# Shaping a nanobody against an octanoyltransferase

A histidine on one of the target's helices offered a ring to pack against, in a site otherwise dotted with charged side chains. The target was an octanoyltransferase from Planctomycetota, and the binder was a nanobody (VHH) with three binding loops, CDR1 to CDR3. All structures and binding effects here were computed estimates, which only experiments could confirm.

Target sequence: MTNLRLVNVAVMNSAVKTDSDVVLVESPGRVPFAEIHQHMLDLQAELGTAVDSDLRQRVLLFEPSPVVTLGSGAQGENSILEEAKLSQHGIDRYSVDRGGEATYHGPGQLLAYPVIQLQEHERDLHVLLRNLEEAILLTLGDWNIEGQRDEDNTGVWVGDSKIASVGLSVRRWVTGHGLALYVSGNQEPFQWIIPCGLKNCKITTMESLLGSSVEIPAVEARLKFHLLNLLNRTEVSS

Starting nanobody: DVQLVESGGGLVQPGGSLRLSCAASESTFSGKDMAWYRQGPGEQRELVAVIYVYSAPEYADSVKGRFTISRDNAKNMVYLLMSNLRPEDTAVYYCNRNRRGPWGQGTQVTVSS

Predicted structure:
Amino acid sequence: MTNLRLVNVAVMNSAVKTDSDVVLVESPGRVPFAEIHQHMLDLQAELGTAVDSDLRQRVLLFEPSPVVTLGSGAQGENSILEEAKLSQHGIDRYSVDRGGEATYHGPGQLLAYPVIQLQEHERDLHVLLRNLEEAILLTLGDWNIEGQRDEDNTGVWVGDSKIASVGLSVRRWVTGHGLALYVSGNQEPFQWIIPCGLKNCKITTMESLLGSSVEIPAVEARLKFHLLNLLNRTEVSS
Amino acid sequence: DVQLVESGGGLVQPGGSLRLSCAASESTFSGKDMAWYRQGPGEQRELVAVIYVYSAPEYADSVKGRFTISRDNAKNMVYLLMSNLRPEDTAVYYCNRNRRGPWGQGTQVTVSS
């Protein structure tokens, strides 16, 4: 009967897809940067070499301890203006393998690190970086904040002030790092480094723009929604 | 090198309980996802449970509600508490990090009347 042939064709055409579009979201809240960064590196390495692994792709959403990171575009020690102030405030620095310059992370920032395996059609890093920016723009829009991109630089600005940074690493087509959205808190440590490759990079936060308190968990929920949609990923159900 | 030592298996009646233990080296355990696997006679190894660093554990459908994975970070130990055991749970149980060998010798669990 023709029904048996149609069933066979349908089964053969519906190839079993592995977990390529599913991610586990990890949201530990406040966490030491060194610990979650090492977790990211371990996941990135294991996903990149694991032919028969049960390891799930991740999106890490967190608020980091204070740290300065030096990306691949940073000039090493020349990216730090006020070493004594970093020391006085207990702010360590780390060289990391993401793109971009030096930046500061600390309380009041929401970081999102997708650790995902890029399918062949996803392997365009400029598109990925612009999608990270779009997730930020949509999230800001949920608070009626109109941000904008810069044509030549990654990140999101409101007026002349930067409100989010974006930078990726890719190893064996697995992403690492991602974005930082400046929600609240004291961002003065940016003045002690040369972020964006510019000595006078102005920084703002969502709270500063709105003139009222903004809760990191609320921003996290919206950023997660937009980011997963833009990365074309579905959160695993537990 | 990774060293994993599984223990706590044995013979148990259907409906019974066992707690499996896995001792891991600091370098294998600290800051890592950990998992239990099992392999029945003539069968392929299957994932039973995963304990994540920053998320709730995940279980195979066949063991949900009966098995509980836990960890003790201070002792570098992973546990599998197995309740309401069934004959089909009979297998050698292995602790591992994400199918990445080397495998230990495992611990035998036999559920039989």
């Amino acid at each position: 009967m023709t029904n048996l042939r149609l069933v066979n064709v349908a089964v053969m055409n519906s190839a079993v897809k592995t977990d390529s579009d599913v991610v586990l979201v990890e949201s530990p809240g406040r966490v030491p940067f060194a610990e979650i960064h090492q977790h990211m590196l371990d996941l990135q390495a294991e996903l990149g070499t694991a032919v028969d692994s049960d390891l799930r792709q991740r999106v890490l959403l967190f608020e980091p301890s204070p740290v300065v990171t030096l990306g691949s575009g940073a000039q090493g020690e020349n990216s730090i203006l006020e070493e004594a102030k970093l020391s006085q405030h207990g702010i360590d620095r780390y060289s990391v393998d993401r793109g971009g310059e030096a930046t500061y992370h600390g309380p009041g920032q929401l970081l999102a690190y997708p650790v995902i395996q890029l399918q062949e059609h996803e392997r365009d890093l400029h598109v990925l970086l612009r999608n990270l920016e779009e997730a930020i723009l949509l999230t800001l829009g949920d608070w009626n904040i109109e941000g904008q991109r810069d044509e030549d630089n990654t990140g999101v600005w409101v007026g002349d002030s930067k409100i989010a940074s974006v930078g990726l690493s890719v190893r064996r087509w697995v992403t690492g790092h991602g974005l930082a959205l400046y929600v609240s808190g004291n961002q003065e440590p940016f003045q002690w480094i040369i972020p964006c490759g510019l000595k006078n990079c102005k920084i703002t936060t969502m709270e500063s723009l709105l003139g009222s308190s903004v809760e990191i968990p609320a921003v996290e929920a919206r950023l997660k929604f937009h980011l997963l949609n833009l990365l074309n990923r579905t959160e695993v159900s537990s | 090198d990774v060293q994993l030592v599984e223990s706590g298996g044995g013979l148990v009646q259907p409906g019974g309980s066992l707690r499996l233990s896995c001792a891991a080296s600091e370098s294998t355990f600290s800051g890592k996802d950990m998992a239990w696997y099992r392999q029945g006679p003539g069968e392929q190894r299957e994932l039973v449970a995963v304990i994540y660093v920053y998320s709730a554990p995940e279980y195979a459908d066949s063991v949900k509600g009966r098995f509980t994975i836990s960890r003790d970070n201070a002792k570098n130990m992973v546990y599998l508490l197995m309740s309401n055991l069934r004959p089909e749970d009979t297998a050698v149980y292995y602790c591992n990090r994400n199918r990445r060998g080397p495998w230990g010798q495992g611990t035998q669990v036999t559920v039989s009347s």

Residues are numbered sequentially along each chain, without an antibody numbering scheme. That histidine was the target's His39, and the binder's CDR2 lay against it, while CDR3 reached toward the target's loop around Asp54. Each candidate was built on the current lead, initially the starting nanobody, and compared with it.

## 1. Y54W

In our computational screen, Y54W was predicted to leave binding about unchanged. The binder's Tyr54, in CDR2, packed against the target's Glu26, Pro28, Val31, Ile36 and His39, with a backbone hydrogen bond to Glu26. Tryptophan kept all of this except Val31, and the binder's Arg100 gained a hydrogen bond to the target's Glu46 backbone. The patch seemed to accept a larger ring without rewarding it, so the starting design stayed.

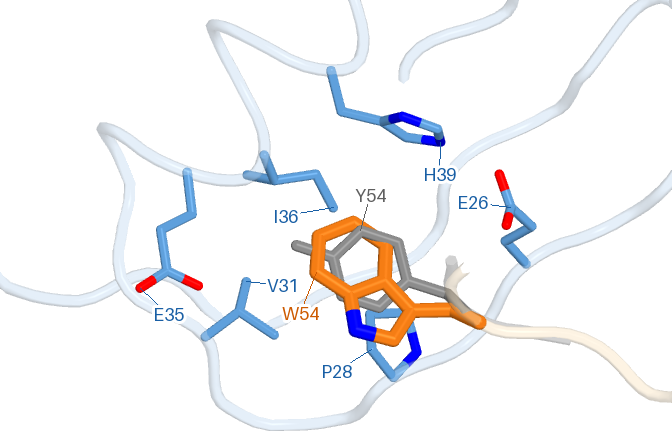
Y54W beside the target's Pro28, Ile36 and His39, with the old side chain gray, the new one orange and target residues blue. Each close-up shows one of several predicted models, with close polar atoms joined by dashes; some don't hold up in repeat predictions, and the text doesn't count them.

## 2. Y54F/R99K/R100L

Predicted affinity for the Y54F/R99K/R100L variant went up. The binder's Phe54 kept the tyrosine's contacts without needing a hydroxyl. In CDR3, Lys99 packed on the target's Ser53 and Asp54 in place of arginine's salt bridge to Asp54. Leu100 settled against the target's Glu46 and Ser53, where arginine had made no steady contact, and the binder's Asn98 gained a backbone-to-backbone hydrogen bond with Asp54. A better-seated CDR3 was a plausible explanation, though no substitution was isolated. This candidate became the current lead.

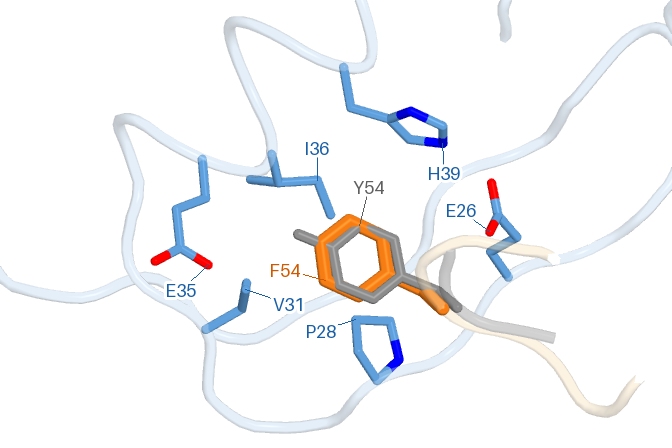
Y54F among the target's Glu26, Pro28, Val31, Ile36 and His39.

## 3. K32R/K99F

With K32R/K99F, the binder was expected to bind far less tightly. In the current lead, Lys32 of CDR1 formed a salt bridge with the target's Glu46, and Lys99 lay against the target's Ser53 and Asp54. The variant could not be placed reliably, so its contacts were unknown. Arginine preserved a positive charge, whereas phenylalanine removed one beside an acidic loop, making K99F the likelier suspect. Neither was kept.

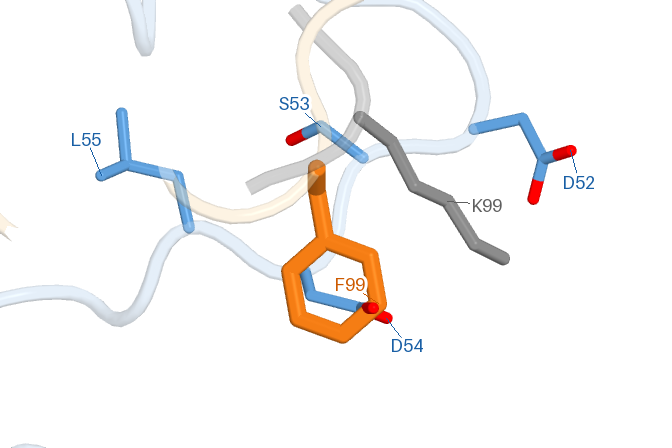
K99F near the target's Asp52, Ser53 and Asp54, with the variant laid onto the earlier design's pose.

## 4. V53L

Given V53L, the binder was predicted to bind the target about as well as before. Valine and leucine at this CDR2 position both packed on the target's His39. An approach between like charges, the binder's Asp33 and the target's Glu26, disappeared without evident benefit. The current lead was retained.

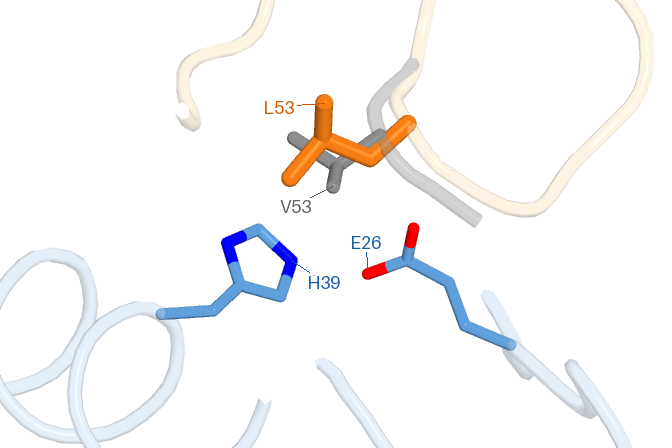
V53L beside the target's Glu26 and His39.

## 5. D33E/S55A/R97T

The D33E/S55A/R97T combination was predicted to weaken binding. The binder's Glu33 kept aspartate's salt bridge to the target's Arg58, and Ala55 touched the target's Leu24 as serine had. Thr97 in CDR3, however, lost arginine's salt bridge to the target's Glu46, and the binder's Lys99 slipped off the target's Ser53. These losses may have contributed, as may the longer acid at position 33. The candidate was set aside.

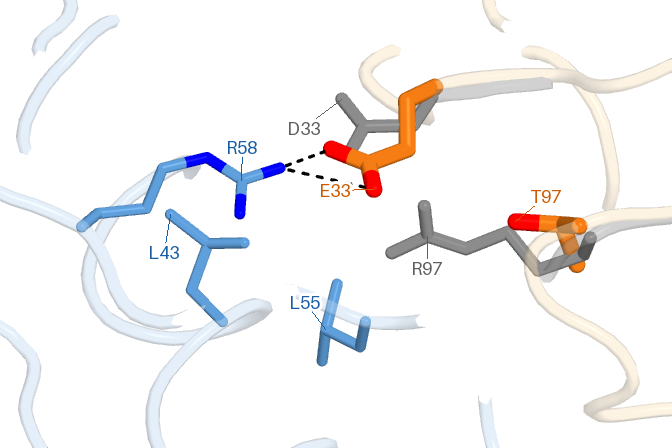
D33E and R97T near the target's Leu43, Leu55 and Arg58, with the old binder laid onto the new pose.

## 6. F54R/E58F/L100E

Computed affinity for the F54R/E58F/L100E variant fell sharply, and no dependable binding arrangement emerged. Each substitution looked chemically awkward. Arg54 brought charge to a largely nonpolar patch, Phe58 removed CDR2's salt bridge partner for the target's Arg56, and Glu100 put an acid where leucine had touched the target's Glu46. Their effects could not be separated, and all were dropped.

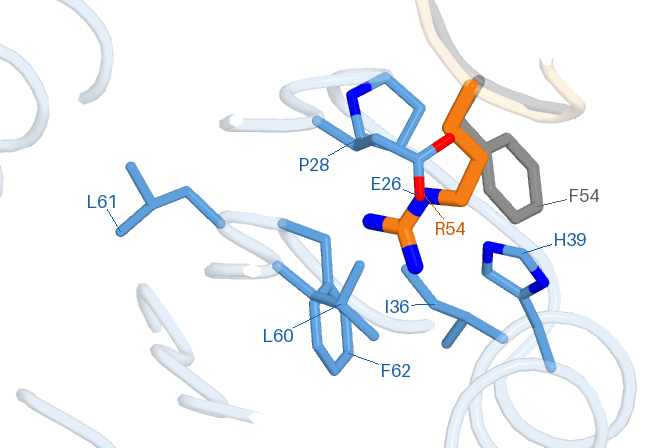
F54R near the target's Pro28, Ile36 and His39, with the variant laid onto the earlier design's pose.

## 7. K32Y/E58R/R97W

With K32Y/E58R/R97W, much weaker binding was expected. The binder's Lys32 and Arg97 had both paired with the target's Glu46, and its Glu58 with the target's Arg56. Removing both positive charges while reversing the negative one probably spoiled the charge match, although the model was too uncertain to show new contacts. The current lead stood.

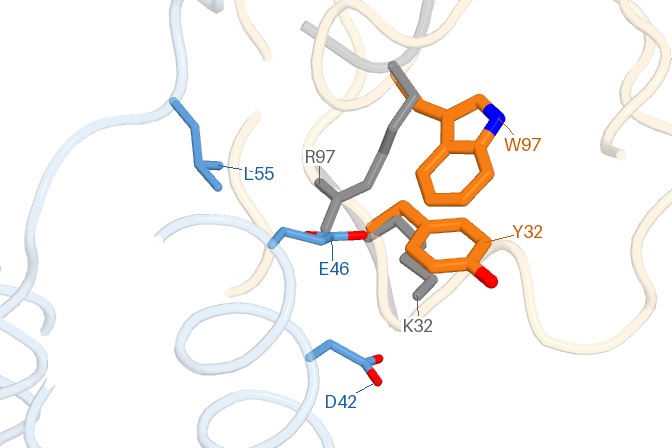
K32Y and R97W near the target's Asp42, Glu46 and Leu55, with the variant laid onto the earlier design's pose.

## 8. G31R/V53L

Given G31R/V53L, the binder was predicted to bind the target better. Gly31 in CDR1 had only grazed the target's His39, whereas arginine reached along the helix to pack on Gln38 and form a salt bridge with Asp42. The binder's Leu53 again packed on His39, and its Asp33 no longer crowded the target's Glu26. Because V53L alone had made little difference, the gain most likely came from Arg31. Both substitutions entered the current lead.

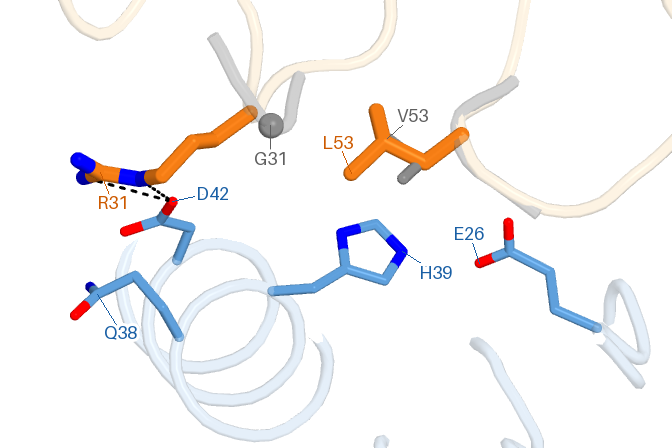
G31R and V53L with the target's Glu26, Gln38, His39 and Asp42.

## 9. R31H/D33L

In the screen, R31H/D33L was predicted to weaken binding severely, and the variant found no convincing placement. The binder's Arg31 and Asp33 had formed salt bridges with the target's Asp42 and Arg58, respectively. Histidine is shorter than arginine and mostly neutral, and leucine is uncharged, so both pairings were probably lost. The candidate was discarded.

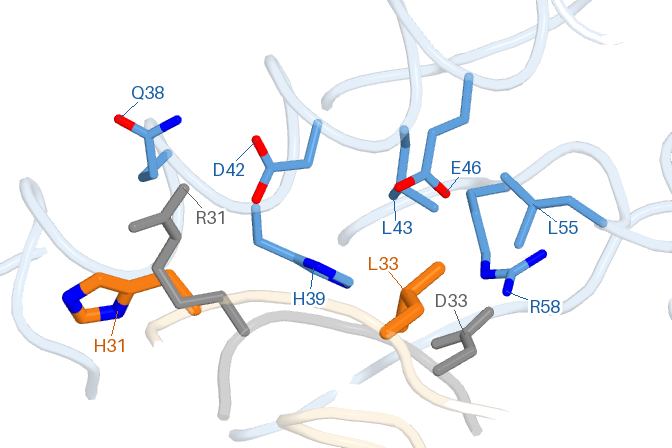
R31H and D33L with the target's Gln38, Asp42 and Arg58.

## 10. K99Y

Predicted affinity for the K99Y variant dropped steeply. The binder's Lys99 had packed on the target's Ser53 and Asp54, but tyrosine held no steady contact. The damage spread: the binder's Asn98 and framework Tyr37 lost their hydrogen bonds to Asp54, and Leu100 left Ser53. A salt bridge gained between the binder's Lys32 and the target's Asp42 did not compensate. A flexible, positive side chain apparently helped seat CDR3 on this acidic loop, and lysine stayed.

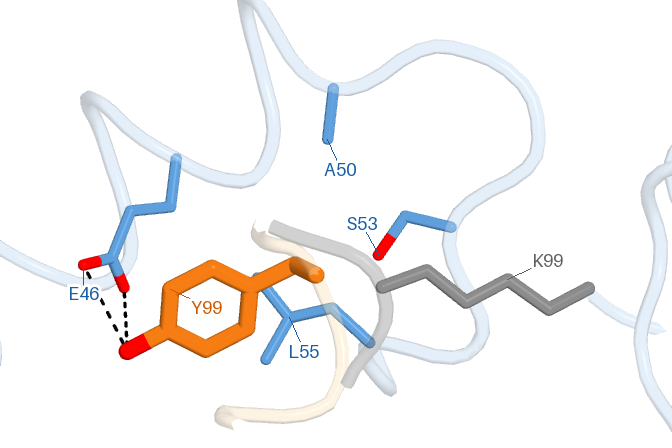
K99Y near the target's Glu46, Ala50, Ser53 and Leu55, with the old binder laid onto the new pose.

## 11. F54H/E58N/N98Q

With F54H/E58N/N98Q, the binder was expected to hold on far less tightly. Histidine offered a smaller, more polar ring to the patch around the target's Pro28 and Ile36. Asn58 lacked the charge that had paired with the target's Arg56, and Gln98 lengthened a side chain resting on the target's Asp54 and Leu55. Without a trustworthy model of the complex, the cause remained open. None was carried forward.

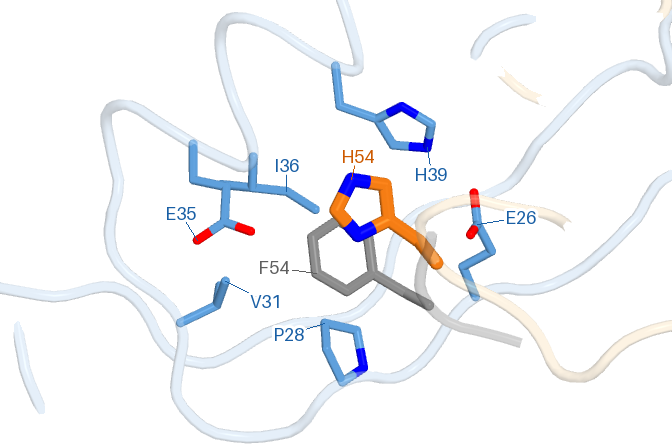
F54H near the target's Pro28, Val31, Ile36 and His39, with the variant laid onto the earlier design's pose.

## 12. S55A

Given S55A alone, the binder was predicted to bind better. Both side chains at this CDR2 position packed on the target's Leu24, so the contacts did not explain the gain, though a methyl group may suit a leucine neighbor better than a hydroxyl does. The result suggested that S55A had not been the problem in candidate 5. Ala55 joined the current lead.

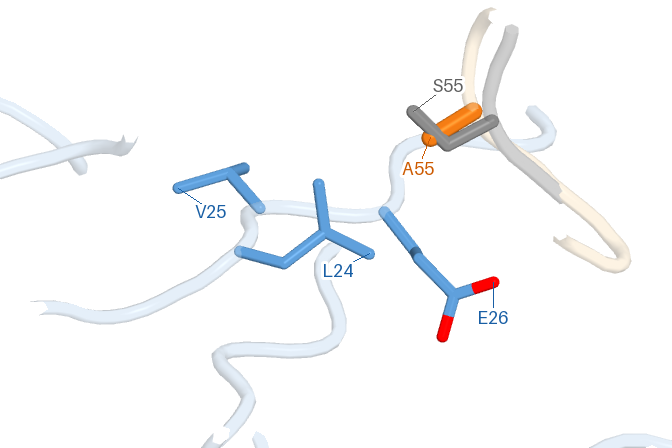
S55A beside the target's Leu24, Val25 and Glu26.

## 13. K32Y/N98M

The K32Y/N98M pair was predicted to leave binding much the same. The binder's Tyr32 gave up lysine's salt bridge to the target's Glu46 and packed on Asp42 instead. Met98 preserved asparagine's packing on the target's Asp54 and Leu55, along with the backbone hydrogen bond, which needs no particular side chain. The binder's Tyr52 also gained a hydrogen bond to the target's Arg56. Gains and losses may have cancelled, and the current lead remained.

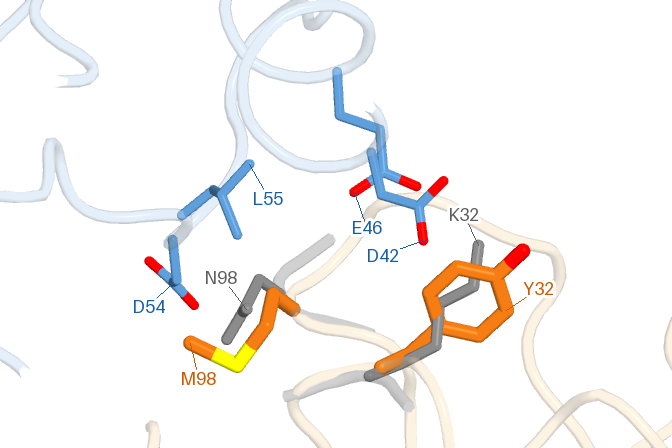
K32Y and N98M with the target's Asp42, Glu46, Asp54 and Leu55.

## 14. R97H/N98M/G101S

Modelled affinity for the R97H/N98M/G101S variant rose. The binder's His97 replaced arginine's salt bridge to the target's Glu46 with a hydrogen bond and packing against the same residue. Met98 again preserved asparagine's contacts, and neither glycine nor serine at position 101 touched the target steadily. A closer fit at Glu46 or a change in CDR3's flexibility could have helped, but no substitution could be credited alone. All three passed into the current lead.

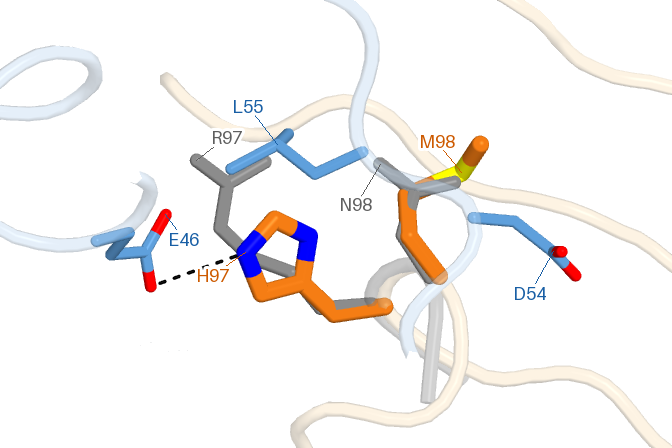
R97H and N98M with the target's Glu46, Asp54 and Leu55.

## 15. H97R/K99N

With H97R/K99N, binding was expected to be much looser. The binder's Arg97 recovered its salt bridge to the target's Glu46. Asn99 still packed on the target's Ser53 and Asp54 and added a hydrogen bond to the Asp52 backbone, but lost the salt bridge that lysine now made with Asp54. The binder's Leu100 also left the target's Leu55, and its Asp33 again approached the target's Glu26. Since arginine had served at position 97 in earlier leads, the missing charge at 99 seemed the likelier main cause. The candidate was not kept.

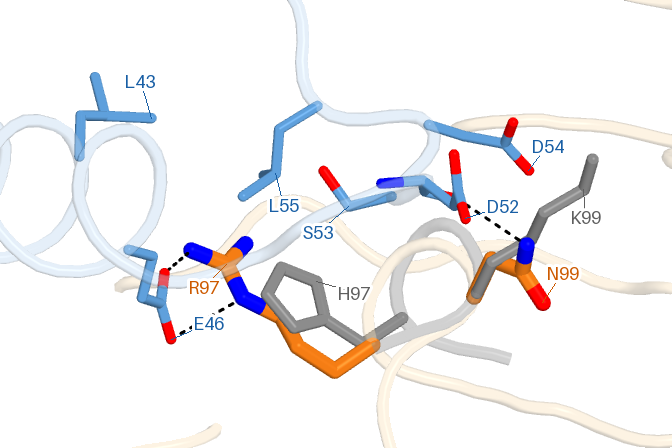
H97R and K99N with the target's Glu46, Asp52, Ser53 and Asp54.

## 16. D33H

Given D33H, the binder was predicted to bind far worse. Its Asp33 had formed a salt bridge with the target's Arg58. Histidine hydrogen-bonded to that arginine and packed on the target's His39, yet these contacts seemed a poor replacement for a short, negatively charged side chain. Aspartate was retained.

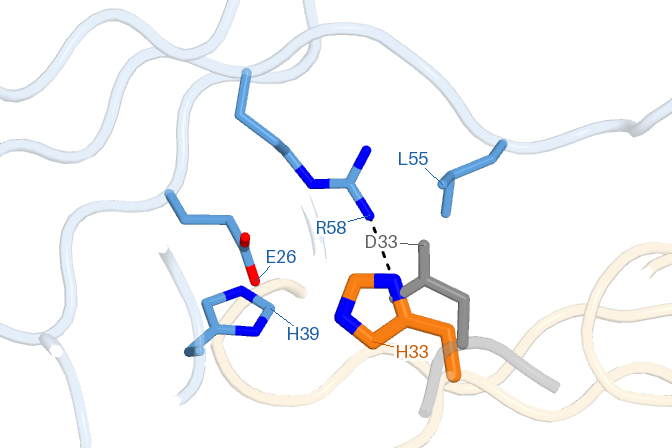
D33H beside the target's Glu26, His39 and Arg58.

## 17. D33E/A55G/E58Q

In the screen, D33E/A55G/E58Q was predicted to weaken binding greatly. The binder's Glu33 kept the salt bridge to the target's Arg58 but came close to the like-charged Glu26. Gly55 lost alanine's contact with the target's Leu24, and Gln58 lost the salt bridge to Arg56, merely brushing Leu24, Val236 and Ser237. The binder's Phe54 let go of the target's Glu26, and its Tyr37 stopped packing on Asp54. A new backbone hydrogen bond from the binder's Met98 to the target's Ser53 evidently could not offset this loosening, and the current lead stayed.

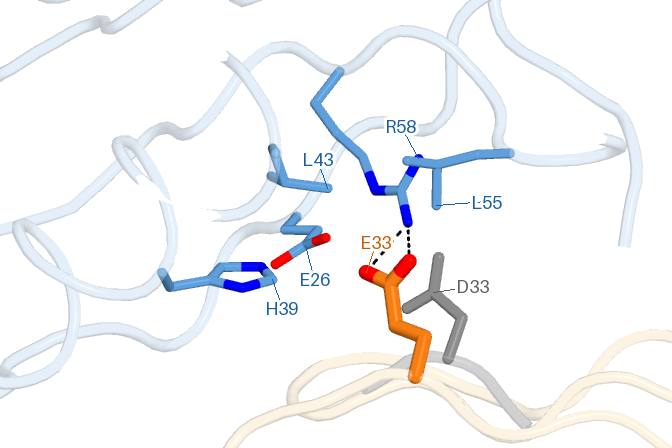
D33E with the target's Glu26, His39 and Arg58.

## What the target wanted

The best design was candidate 14, carrying G31R/V53L/Y54F/S55A/R97H/N98M/R99K/R100L/G101S. It was predicted to bind far better than the starting nanobody, through a confidently modelled interface.

Final nanobody: DVQLVESGGGLVQPGGSLRLSCAASESTFSRKDMAWYRQGPGEQRELVAVIYLFAAPEYADSVKGRFTISRDNAKNMVYLLMSNLRPEDTAVYYCNHMKLSPWGQGTQVTVSS

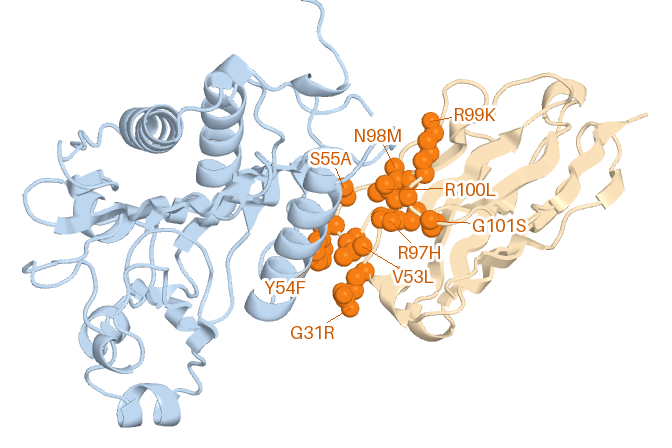
The final complex, with the target pale blue, the binder pale orange and side chains that differ from the start as orange spheres.

The predictions favored a nonpolar CDR2 core. A large aromatic residue at binder position 54 covered the target's Pro28, Val31, Ile36 and His39, an aliphatic one at 53 rested on His39, and alanine at 55 met Leu24.

Around that core, they favored matched charges. The binder's Arg31 and Lys99 faced the target's Asp42 and Asp54, while its Asp33 and Glu58 faced the target's Arg58 and Arg56. The target's Glu46 was met by Lys32, which appeared replaceable, and by histidine or arginine at 97. Asparagine or methionine at 98 and leucine at 100 completed CDR3's hold on the target's loop, helped by framework Tyr37.

The clearest changes to avoid, on these predictions, were tyrosine at binder position 99 and histidine at 33, each costly alone. More broadly, every candidate that removed the positive charge at 99, replaced Asp33 or Glu58, or put arginine or histidine at 54 was predicted to bind worse, although most carried other substitutions too.